Questions on an Antibody Fv Against the Transcriptional Activator HlyU

The target, the transcriptional activator HlyU from Pseudomonadota: MFHCIVLDMSKLENTNIKVSSSSLNELQTRAASVAEQLALLSNTNRLLVLCHLLEGEQSVGDLQSQLELSQSALSQHLSKLRDAGMVATRRDRQTIFYRIADPRVQEMMEALYRIYCV
The starting binder, an antibody Fv with heavy and light chains: VH: QVQLVQSGAEVKKPGASVKVSCKASGYTFTDYYINWVRQAPGQGLEWMGWINPGIGLMNYAQKVQGRVTMTADTSTSTAYMDLRSLRSDDTAVYYCARMGSSSSEPYTRRMDVWGQGTTVTVSS VL: DIVMTQTPLSLSVTPGQPASISCKSSQSLLDREGINELYWYLQKPGQPPQLLIYEASNRASGVPDRFSGSGSGTDFTLKISRVEAEDVGIYYCMQNLLYPLTFGQGTKVEIK

This is the structural model for those sequences.
């Protein structure tokens, strides 16, 4: 994801590689999409929810206990992540489990995990 | 030469476990996911999950959740898939396949190299 | 889960003639960057699958230019401009937009 945002313009000049207008348009579109995803991650609690889900699916009760959030606050964060397609649910009887649904979100969180947690 | 070499065929009884190995060579093992994909006789391909050997995280398909454990040994560049409580419908050829991660060069989201497959037969 | 539906499931082709395989997904495979997360694999008899096409339209390394992929969103097509004997096998489409990763049922291509 981040590789396509960064250009080495000095190497482009040295190799006679030219950036076309369609390439610039694609770069701007990718940057906007990344910015939207990062805005959703710019909340400490939503970031921590996704960090816990890197270890596997989690019940709502487990997430609540680990994050020390009220039920209503956790519900709002989970709803934002679900509406954005970042997480999905399954039900096992009366228990609802959350998991990361989007492989690009998985990869983004793995990169953050590698930098800050490994 | 990028290569994935799998362990040999297995014959098991229902209720047993099987552990299939997948040894990688010719690339940086920790830069790629290892996917596991199986194929029942005469059937299509079914994704079982992956392991990221670089950070020790896994993602399992719901259908095998609770019965599968995927591990990796970075010192030998070998991935393993352990499937427990075997049933007759687990009879299949099991493939490992690498897939690029954010750490791979080039970055790719494709299963570009596959192992030769390991036949697991579960019969009473 | 995203359901991938291939048609036809079996195809008999005279050598040198074109072939076309359709893959439809139960929802759009366009990701947030506008990339179609659709992949084509060929499984020749007795072999593991091999990658042919990635991101709907890009040929993998070493894949002959008689193979081409097209389509976007929910409708995708793999074309072989002139089928050769070595192209026999089962063709699968696959999506990598959402977990779990899912494959089509496969299309068996045979020579008449």
């Amino acid at each position: 994801m981040f590789h396509c945002i960064v250009l080495d313009m000095s190497k482009l000049e040295n190799t006679n590689i030219k950036v076309s207008s369609s390439s610039l348009n694609e770069l701007q579109t990718r940057a906007a999409s990344v910015a939207e995803q990062l805005a959703l991650l710019s909340n400490t609690n939503r970031l921590l929810v996704l960090c816990h889900l890197l270890e596997g699916e989690q019940s709502v009760g487990d997430l609540q206990s680990q994050l020390e959030l009220s039920q209503s606050a956790l519900s709002q964060h989970l709803s934002k992540l679900r509406d954005a397609g970042m997480v999905a649910t399954r039900r096992d009887r009366q228990t609802i489990f959350y998991r990361i649904a989007d492989p690009r979100v998985q990869e983004m969180m793995e990169a953050l995990y590698r930098i800050y947690c490994v | 030469q990028v290569q994935l070499v799998q362990s040999g065929a297995e014959v098991k009884k229902p209720g047993a476990s099987v552990k299939v190995s997948c040894k990688a060579s010719g690339y940086t093992f920790t830069d790629y996911y290892i996917n596991w994909v199986r194929q029942a006789p005469g059937q299509g391909l079914e994704w079982m999950g992956w392991i990221n050997p670089g950070i020790g995280l896994m993602n399992y398909a719901q259908k095998v959740q609770g019965r599968v454990t995927m591990t990796a040994d970075t010192s030998t560049s070998t991935a393993y898939m352990d499937l427990r409580s075997l049933r007759s419908d687990d009879t299949a050829v099991y493939y490992c396949a690498r897939m690029g991660s954010s750490s791979s060069e080039p970055y790719t989201r494709r299963m570009d190299v596959w192992g030769q497959g390991t036949t697991v037969t579960v019969s009473s | 889960d995203i359901v991938m539906t291939q048609t036809p499931l079996s195809l008999s082709v005279t050598p040198g003639q074109p072939a076309s395989i359709s893959c439809k997904s139960s929802q759009s495979l366009l990701d947030r960057e506008g990339i179609n997360e659709l992949y084509w694999y060929l499984q020749k008899p007795g072999q593991p699958p091999q990658l042919l096409i990635y991101e709907a339209s890009n040929r993998a390394s070493g894949v002959p230019d008689r193979f081409s992929g097209s389509g976007s969103g929910t409708d995708f097509t793999l074309k072989i401009s002139r089928v050769e004997a070595e192209d026999v096998g089962i063709y699968y489409c696959m999506q990598n937009l959402l977990y779990p990763l899912t494959f089509g049922q496969g299309t068996k291509v045979e020579i008449k």

Which part of HlyU does the antibody face? Mostly helices, with target residues Arg30, Gln37, Leu54, Gln106, Glu107, Glu110 and Arg114 among them, plus strand residues Arg90 and Ile100 and the loop Ala101-Asp102. It is a highly charged surface with a few greasy patches. At the start, heavy Tyr33 and Asn52 hydrogen-bond to target Glu110, heavy Arg109 forms a salt bridge with target Glu107, and light Glu37 forms one with target Arg104. Antibody residues are numbered sequentially along each chain. Structures and outcomes alike are computed, not measured: each effect reported here rests on how a structure prediction model scores the interface.

1. Problem: Heavy Tyr107, in CDR-H3, packs against target Glu107 and hydrogen-bonds to it. Light Leu97, in CDR-L3, only grazes target Ala101, Asp102 and Pro103. What happens to affinity for the target when heavy Tyr107→Arg and light Leu97→Gln are introduced into the binder?
Solution: Predicted affinity rises, and both mutations enter the parent sequence. Arg107 makes no steady contact, while Gln97 hydrogen-bonds to target Arg104 through both backbone and side chain. Perhaps a polar side chain simply suits a charged neighbor better than Leu does.

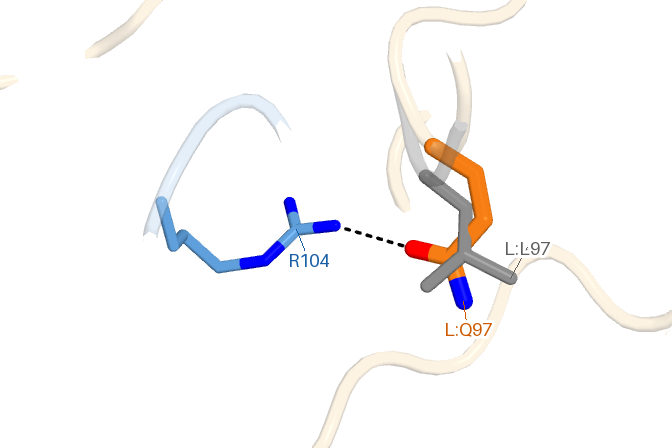
Light Leu97→Gln beside target Arg104, with the old side chain gray, the new one orange and the target's residues blue. In every panel, a dashed line is a polar contact in that particular model; the description keeps to bonds found in a majority of the models.

2. Problem: In CDR-L1, light Asp31 packs against target Arg104 and forms a salt bridge with it, and light Arg32 hydrogen-bonds to the backbone of target Ala84. In CDR-L3, light Leu98 packs on target Ala101. How would light Asp31→Asn, Arg32→Phe and Leu98→Phe together change the interaction with the target?
Solution: They would weaken it, by prediction, so the parent sequence stands. Phe32 packs on target Val34, Gln37 and Arg104, but Phe98 merely skims Ala101 and Pro103. Asn31 still touches Arg104 without the salt bridge, a likely cost, since Asn carries no charge.

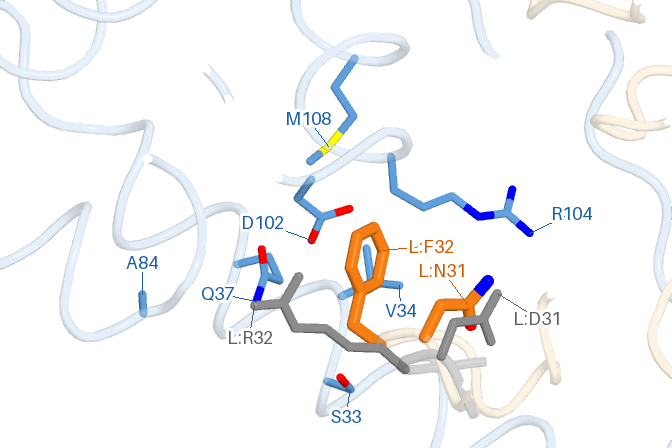
Light Arg32→Phe and Asp31→Asn near target Gln37, Ala84 and Arg104.

3. Problem: Heavy Tyr33, in CDR-H1, packs on target Glu110 and hydrogen-bonds to it. Heavy Leu57, in CDR-H2, packs on target Leu54, and heavy Ser101, in CDR-H3, lightly touches target Glu107. With heavy Tyr33→Phe, Leu57→Arg and Ser101→Asp, is binding to the target tightened or loosened?
Solution: Loosened, and by a wide margin, the prediction says; the parent sequence is kept. The model no longer settles on a trustworthy complex, so there are no new contacts to read. One plausible contributor is Asp101, which would bring negative charge close to target Glu107.

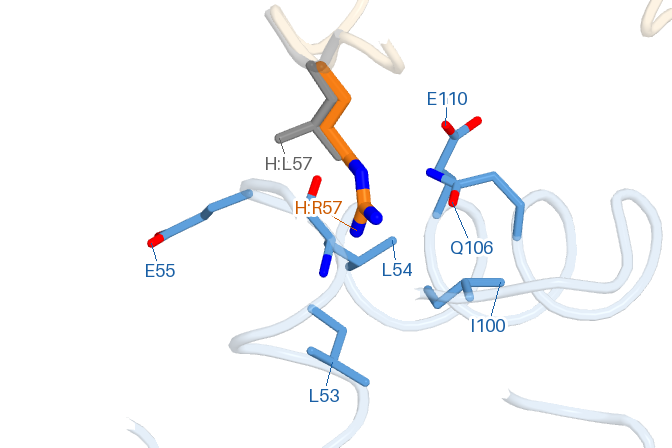
Heavy Leu57→Arg laid onto the parent pose, near target Leu54, Glu55 and Glu110.

4. Problem: Heavy Tyr33 again holds target Glu110, and light Asp31 its salt bridge with target Arg104. Light Asn96, in CDR-L3, just reaches target Pro103 and Arg104. What happens to affinity for the target when heavy Tyr33→Met, light Asp31→Thr and light Asn96→Gly are introduced?
Solution: Predicted affinity falls steeply, and none of the three is carried forward. Here too the complex cannot be placed reliably. Met is probably a poor stand-in for Tyr because it cannot replace the hydrogen bond to Glu110, though the trial does not separate the three changes.

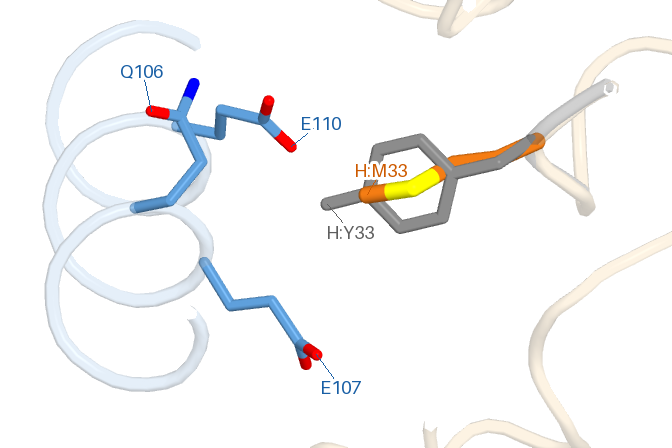
Heavy Tyr33→Met laid onto the parent pose, near target Gln106, Glu107 and Glu110.

5. Problem: Heavy Leu57 packs on target Leu54, and light Glu33, in CDR-L1, on target Arg30. Light Tyr99, in CDR-L3, packs on target Ala101, Pro103 and Gln106 and pairs backbone to backbone with Ala101. How would heavy Leu57→Phe, light Glu33→Asn and light Tyr99→Phe change the interaction with the target?
Solution: They would strengthen it, the model predicts, and all three join the parent sequence. Phe57 now covers target Leu54, Glu55 and Tyr113. Phe99 keeps its backbone bond and adds packing on Ile100 and Asp102, while Asn33 has only a light touch on Arg30 and Val34. The broader aromatic contact may be what helps.

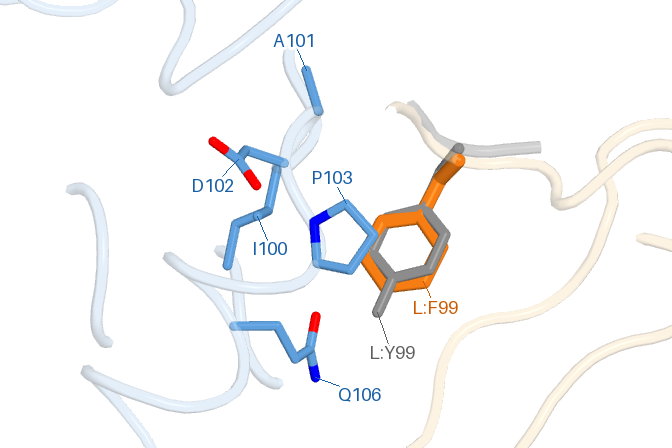
Light Tyr99→Phe against target Ile100, Ala101, Pro103 and Gln106.

6. Problem: Heavy Tyr33 still packs on and hydrogen-bonds to target Glu110; light Phe99 lies across target residues Ile100 to Pro103 and Gln106. With heavy Tyr33→Phe and light Phe99→Glu, is binding to the target tightened or loosened?
Solution: Loosened, and heavily, according to the prediction; the parent sequence does not change. No dependable complex emerges. Glu99 would probably put a charge where an aromatic ring had been packing, but the loss at Tyr33 is mixed in with it.

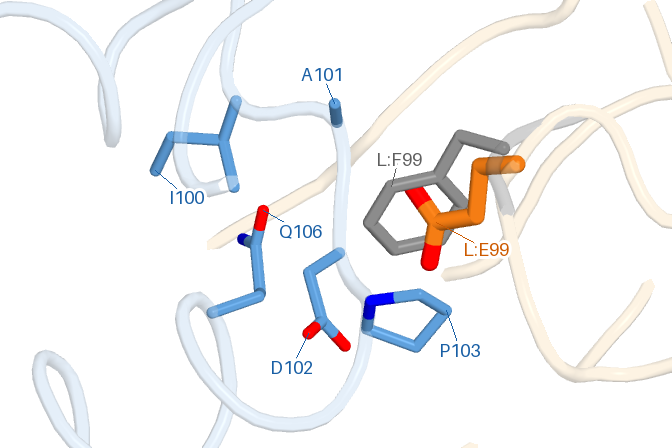
Light Phe99→Glu laid onto the parent pose, near target Ile100, Ala101 and Pro103.

7. Problem: Light Asp31 bridges to target Arg104, and light Phe99 keeps its broad packing. What happens to affinity for the target when light Asp31→Asn and light Phe99→Tyr are introduced into the binder?
Solution: Predicted affinity falls, and the parent sequence remains. Tyr99 retains the backbone pairing with target Ala101 but packs only on Pro103 and Gln106. Asn31 stays against Arg104 with no salt bridge, and light Gln97 regains a side-chain hydrogen bond there. The lost charge pairing probably matters, though Tyr99 may share the blame.

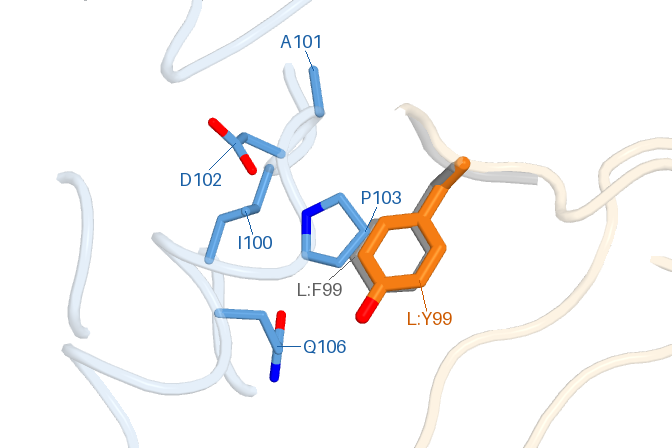
Light Phe99→Tyr against target Ile100, Ala101, Pro103 and Gln106.

8. Problem: Heavy Ser102, in CDR-H3, packs on target Glu107 and hydrogen-bonds to it through its backbone. Light Gln97 reaches target Arg104 by a backbone hydrogen bond. How would heavy Ser102→Tyr and light Gln97→Tyr change the interaction with the target?
Solution: They likely wouldn't change it, by this prediction, and the parent sequence is retained. Tyr102 spreads over target Glu107, Glu110 and Ala111 but gives up the backbone bond. Tyr97 keeps its own, presumably because that bond does not depend on the side chain.

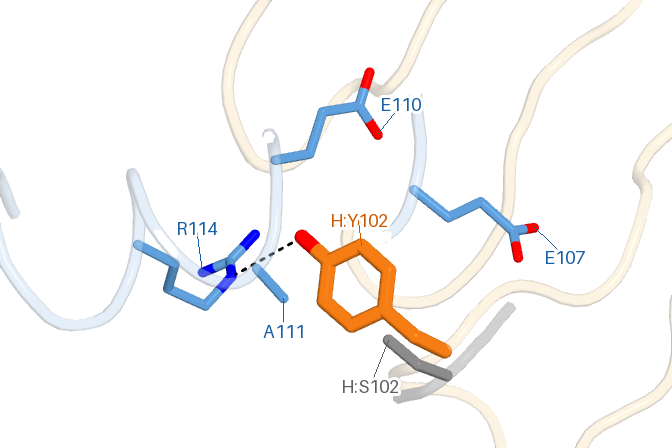
Heavy Ser102→Tyr near target Glu107, Glu110 and Ala111.

9. Problem: Heavy Phe57 packs on target Leu54, Glu55 and Tyr113, and light Phe99 on the stretch from Ile100 to Pro103 and on Gln106. With heavy Phe57→Leu and light Phe99→Ile, is binding to the target tightened or loosened?
Solution: Loosened, by a large predicted step, so both Phe residues stay. Leu57 reaches only target Leu54; Ile99 keeps its backbone bond but packs just on Ala101 and Pro103. Smaller side chains without a ring probably cover too little here.

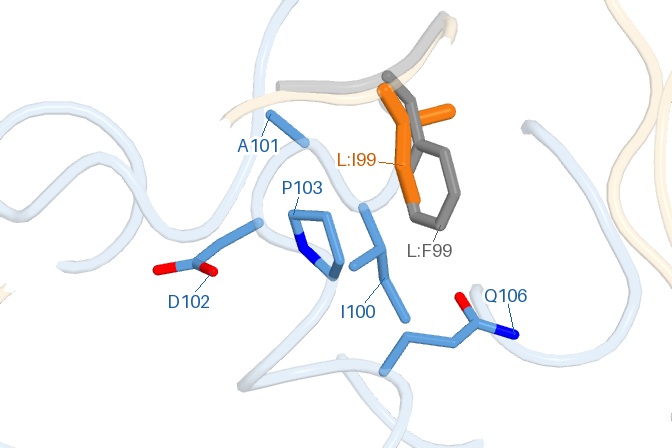
Light Phe99→Ile against target Ile100, Ala101, Pro103 and Gln106.

10. Problem: Heavy Tyr33 grips target Glu110, and heavy Phe57 covers target Leu54, Glu55 and Tyr113. What happens to affinity for the target when heavy Tyr33→Ile and heavy Phe57→His are introduced?
Solution: Predicted affinity drops sharply, and the parent sequence is unaltered. The model offers no complex worth interpreting. Ile33 cannot make Tyr's hydrogen bond, a likely part of the loss, while the share due to His57 is unknown.

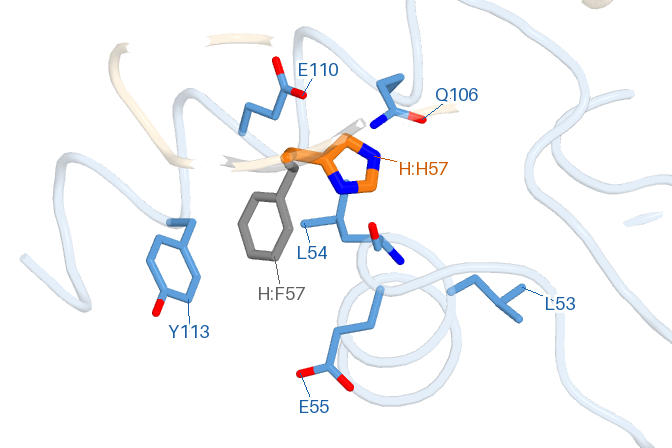
Heavy Phe57→His laid onto the parent pose, near target Leu54, Glu55 and Tyr113.

11. Problem: Heavy Gly54, in CDR-H2, barely meets target Arg114, while its neighbor Phe57 packs broadly. How would heavy Gly54→Ser and heavy Phe57→Leu change the interaction with the target?
Solution: They would weaken it, the model suggests, and neither is adopted. Ser54 gains a hydrogen bond to target Arg114, yet Leu57 again touches only Leu54. The new polar contact apparently does not make up for the reduced packing.

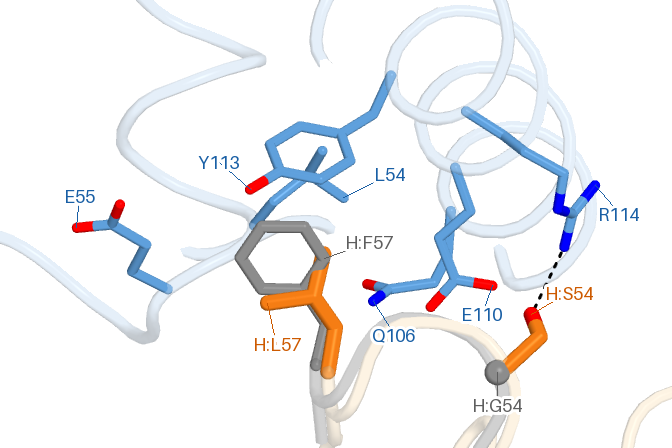
Heavy Phe57→Leu and Gly54→Ser near target Leu54, Tyr113 and Arg114.

12. Problem: Heavy Met58, in CDR-H2, grazes target Leu54 and Gln106. Light Asn96 packs on target Pro103 and hydrogen-bonds to Arg104 through its backbone. With heavy Met58→Gln and light Asn96→Asp, is binding to the target tightened or loosened?
Solution: Tightened, by the model's prediction, and both mutations pass into the parent sequence. Gln58 grazes the same two residues. Asp96 keeps the backbone bond but not the packing on Pro103, and elsewhere heavy Arg107 gains a salt bridge with target Glu107. A negative charge near Arg104 may help, though Gln58 could also contribute.

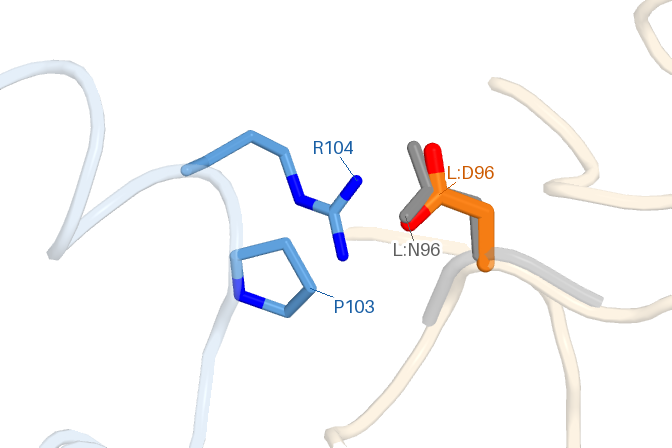
Light Asn96→Asp near target Pro103 and Arg104.

13. Problem: Heavy Tyr33 holds target Glu110. Heavy Arg109, in CDR-H3, forms a salt bridge with target Glu107 despite sitting near the like-charged Arg104. What happens to affinity for the target when heavy Tyr33→Asn and heavy Arg109→Asn are introduced?
Solution: Predicted affinity falls far, and the parent sequence holds. Once more the complex cannot be modelled with confidence. Neutral Asn109 cannot form the salt bridge, which probably counts, alongside whatever Tyr33 takes with it.

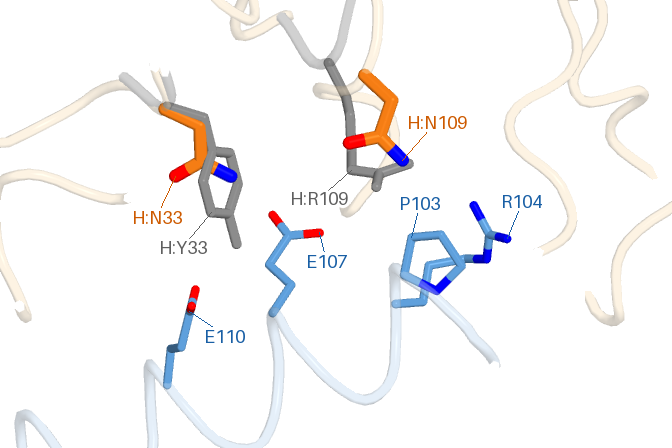
Heavy Arg109→Asn and Tyr33→Asn laid onto the parent pose, near target Arg104, Glu107 and Glu110.

14. Problem: In CDR-H2, heavy Asn52 packs on and hydrogen-bonds to target Glu110, and heavy Asn59 hydrogen-bonds to target Gln106. Light Leu98 packs on target Ala101. How would heavy Asn52→Gln, heavy Asn59→Ile and light Leu98→Trp change the interaction with the target?
Solution: They would weaken it severely, on the computed evidence, and all three are dropped. The predicted complex is too uncertain to interpret. Ile59 has no polar group with which to keep the bond to Gln106, one possible reason among three changes.

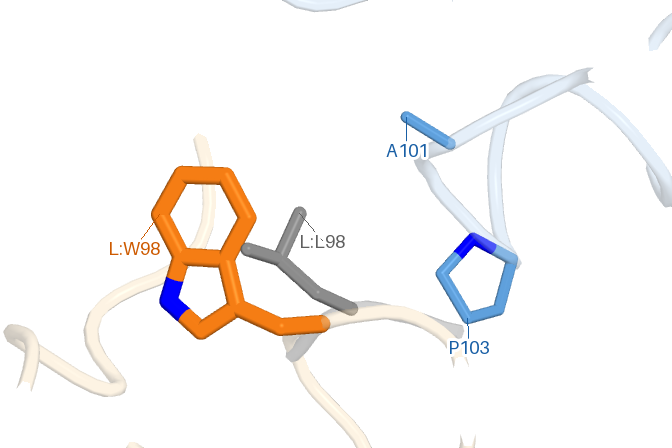
Light Leu98→Trp laid onto the parent pose, near target Ala101 and Pro103.

15. Problem: Heavy Phe57 packs on target Leu54, Glu55 and Tyr113, and heavy Arg109 pairs with target Glu107. With heavy Phe57→Asp and heavy Arg109→Glu, is binding to the target tightened or loosened?
Solution: Loosened, and greatly, if the prediction holds; the parent sequence carries on. No reliable placement survives. Glu109 would probably repel target Glu107 where Arg had attracted it, and Asp57 may add to the damage.

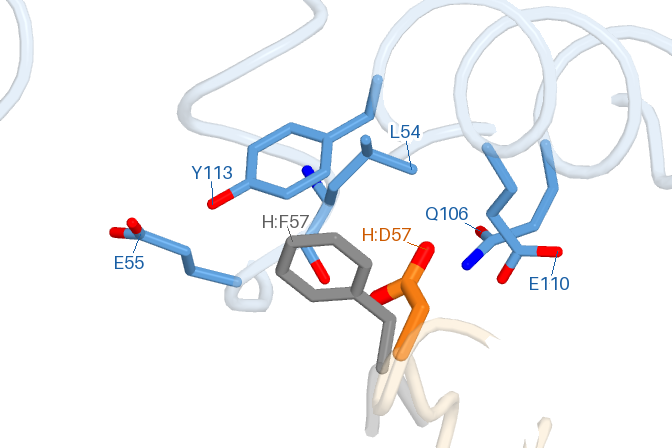
Heavy Phe57→Asp laid onto the parent pose, near target Leu54, Glu55 and Tyr113.

16. Problem: Heavy Trp50, in CDR-H2, packs on target Gln106, and heavy Ser101 brushes target Glu107. What happens to affinity for the target when heavy Trp50→Tyr and heavy Ser101→Lys are introduced?
Solution: Predicted affinity holds steady, and the parent sequence is left as it is. Tyr50 touches Gln106 more lightly, and Lys101 still only brushes Glu107. Heavy Ser102 gains a hydrogen bond to Glu107, while heavy Ser103 loses one to Arg114. The contacts alone do not explain why the balance comes out even.

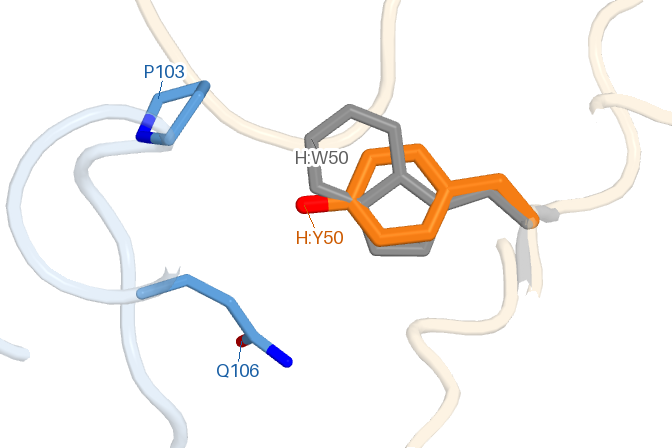
Heavy Trp50→Tyr near target Pro103 and Gln106.

Which sequence is best overall? The one formed in trial 12, predicted to be far better than the start. It carries heavy Leu57→Phe, Met58→Gln and Tyr107→Arg, with light Glu33→Asn, Asn96→Asp, Leu97→Gln and Tyr99→Phe.

The final binder, heavy and light chains: VH: QVQLVQSGAEVKKPGASVKVSCKASGYTFTDYYINWVRQAPGQGLEWMGWINPGIGFQNYAQKVQGRVTMTADTSTSTAYMDLRSLRSDDTAVYYCARMGSSSSEPRTRRMDVWGQGTTVTVSS VL: DIVMTQTPLSLSVTPGQPASISCKSSQSLLDRNGINELYWYLQKPGQPPQLLIYEASNRASGVPDRFSGSGSGTDFTLKISRVEAEDVGIYYCMQDQLFPLTFGQGTKVEIK

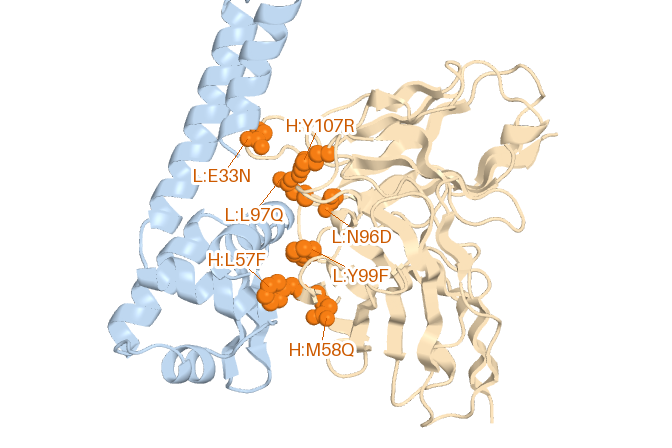
The whole final complex, with the target pale blue, the binder pale orange and the side chains that differ from the start shown as orange spheres.

What, then, does this target want from a binder? Every trial combined mutations, so these lessons are what the predictions favor, not proof for any single residue. At heavy 33 they favor Tyr, facing target Glu110: Phe, Met, Ile and Asn all appear in trials with large losses. At heavy 57 and light 99 they favor Phe, broad and uncharged, over the greasy patches around target Leu54 and Ala101; smaller, polar or charged replacements there all sit in losing trials. At heavy 109 they favor a positive charge for target Glu107, and at light 31 a negative one for target Arg104. Heavy 50, 101 and 102 and light 97 look more forgiving, at least for the swaps that left the prediction level. The things to avoid are acidic side chains beside target Glu107 and charges set against the greasy patches.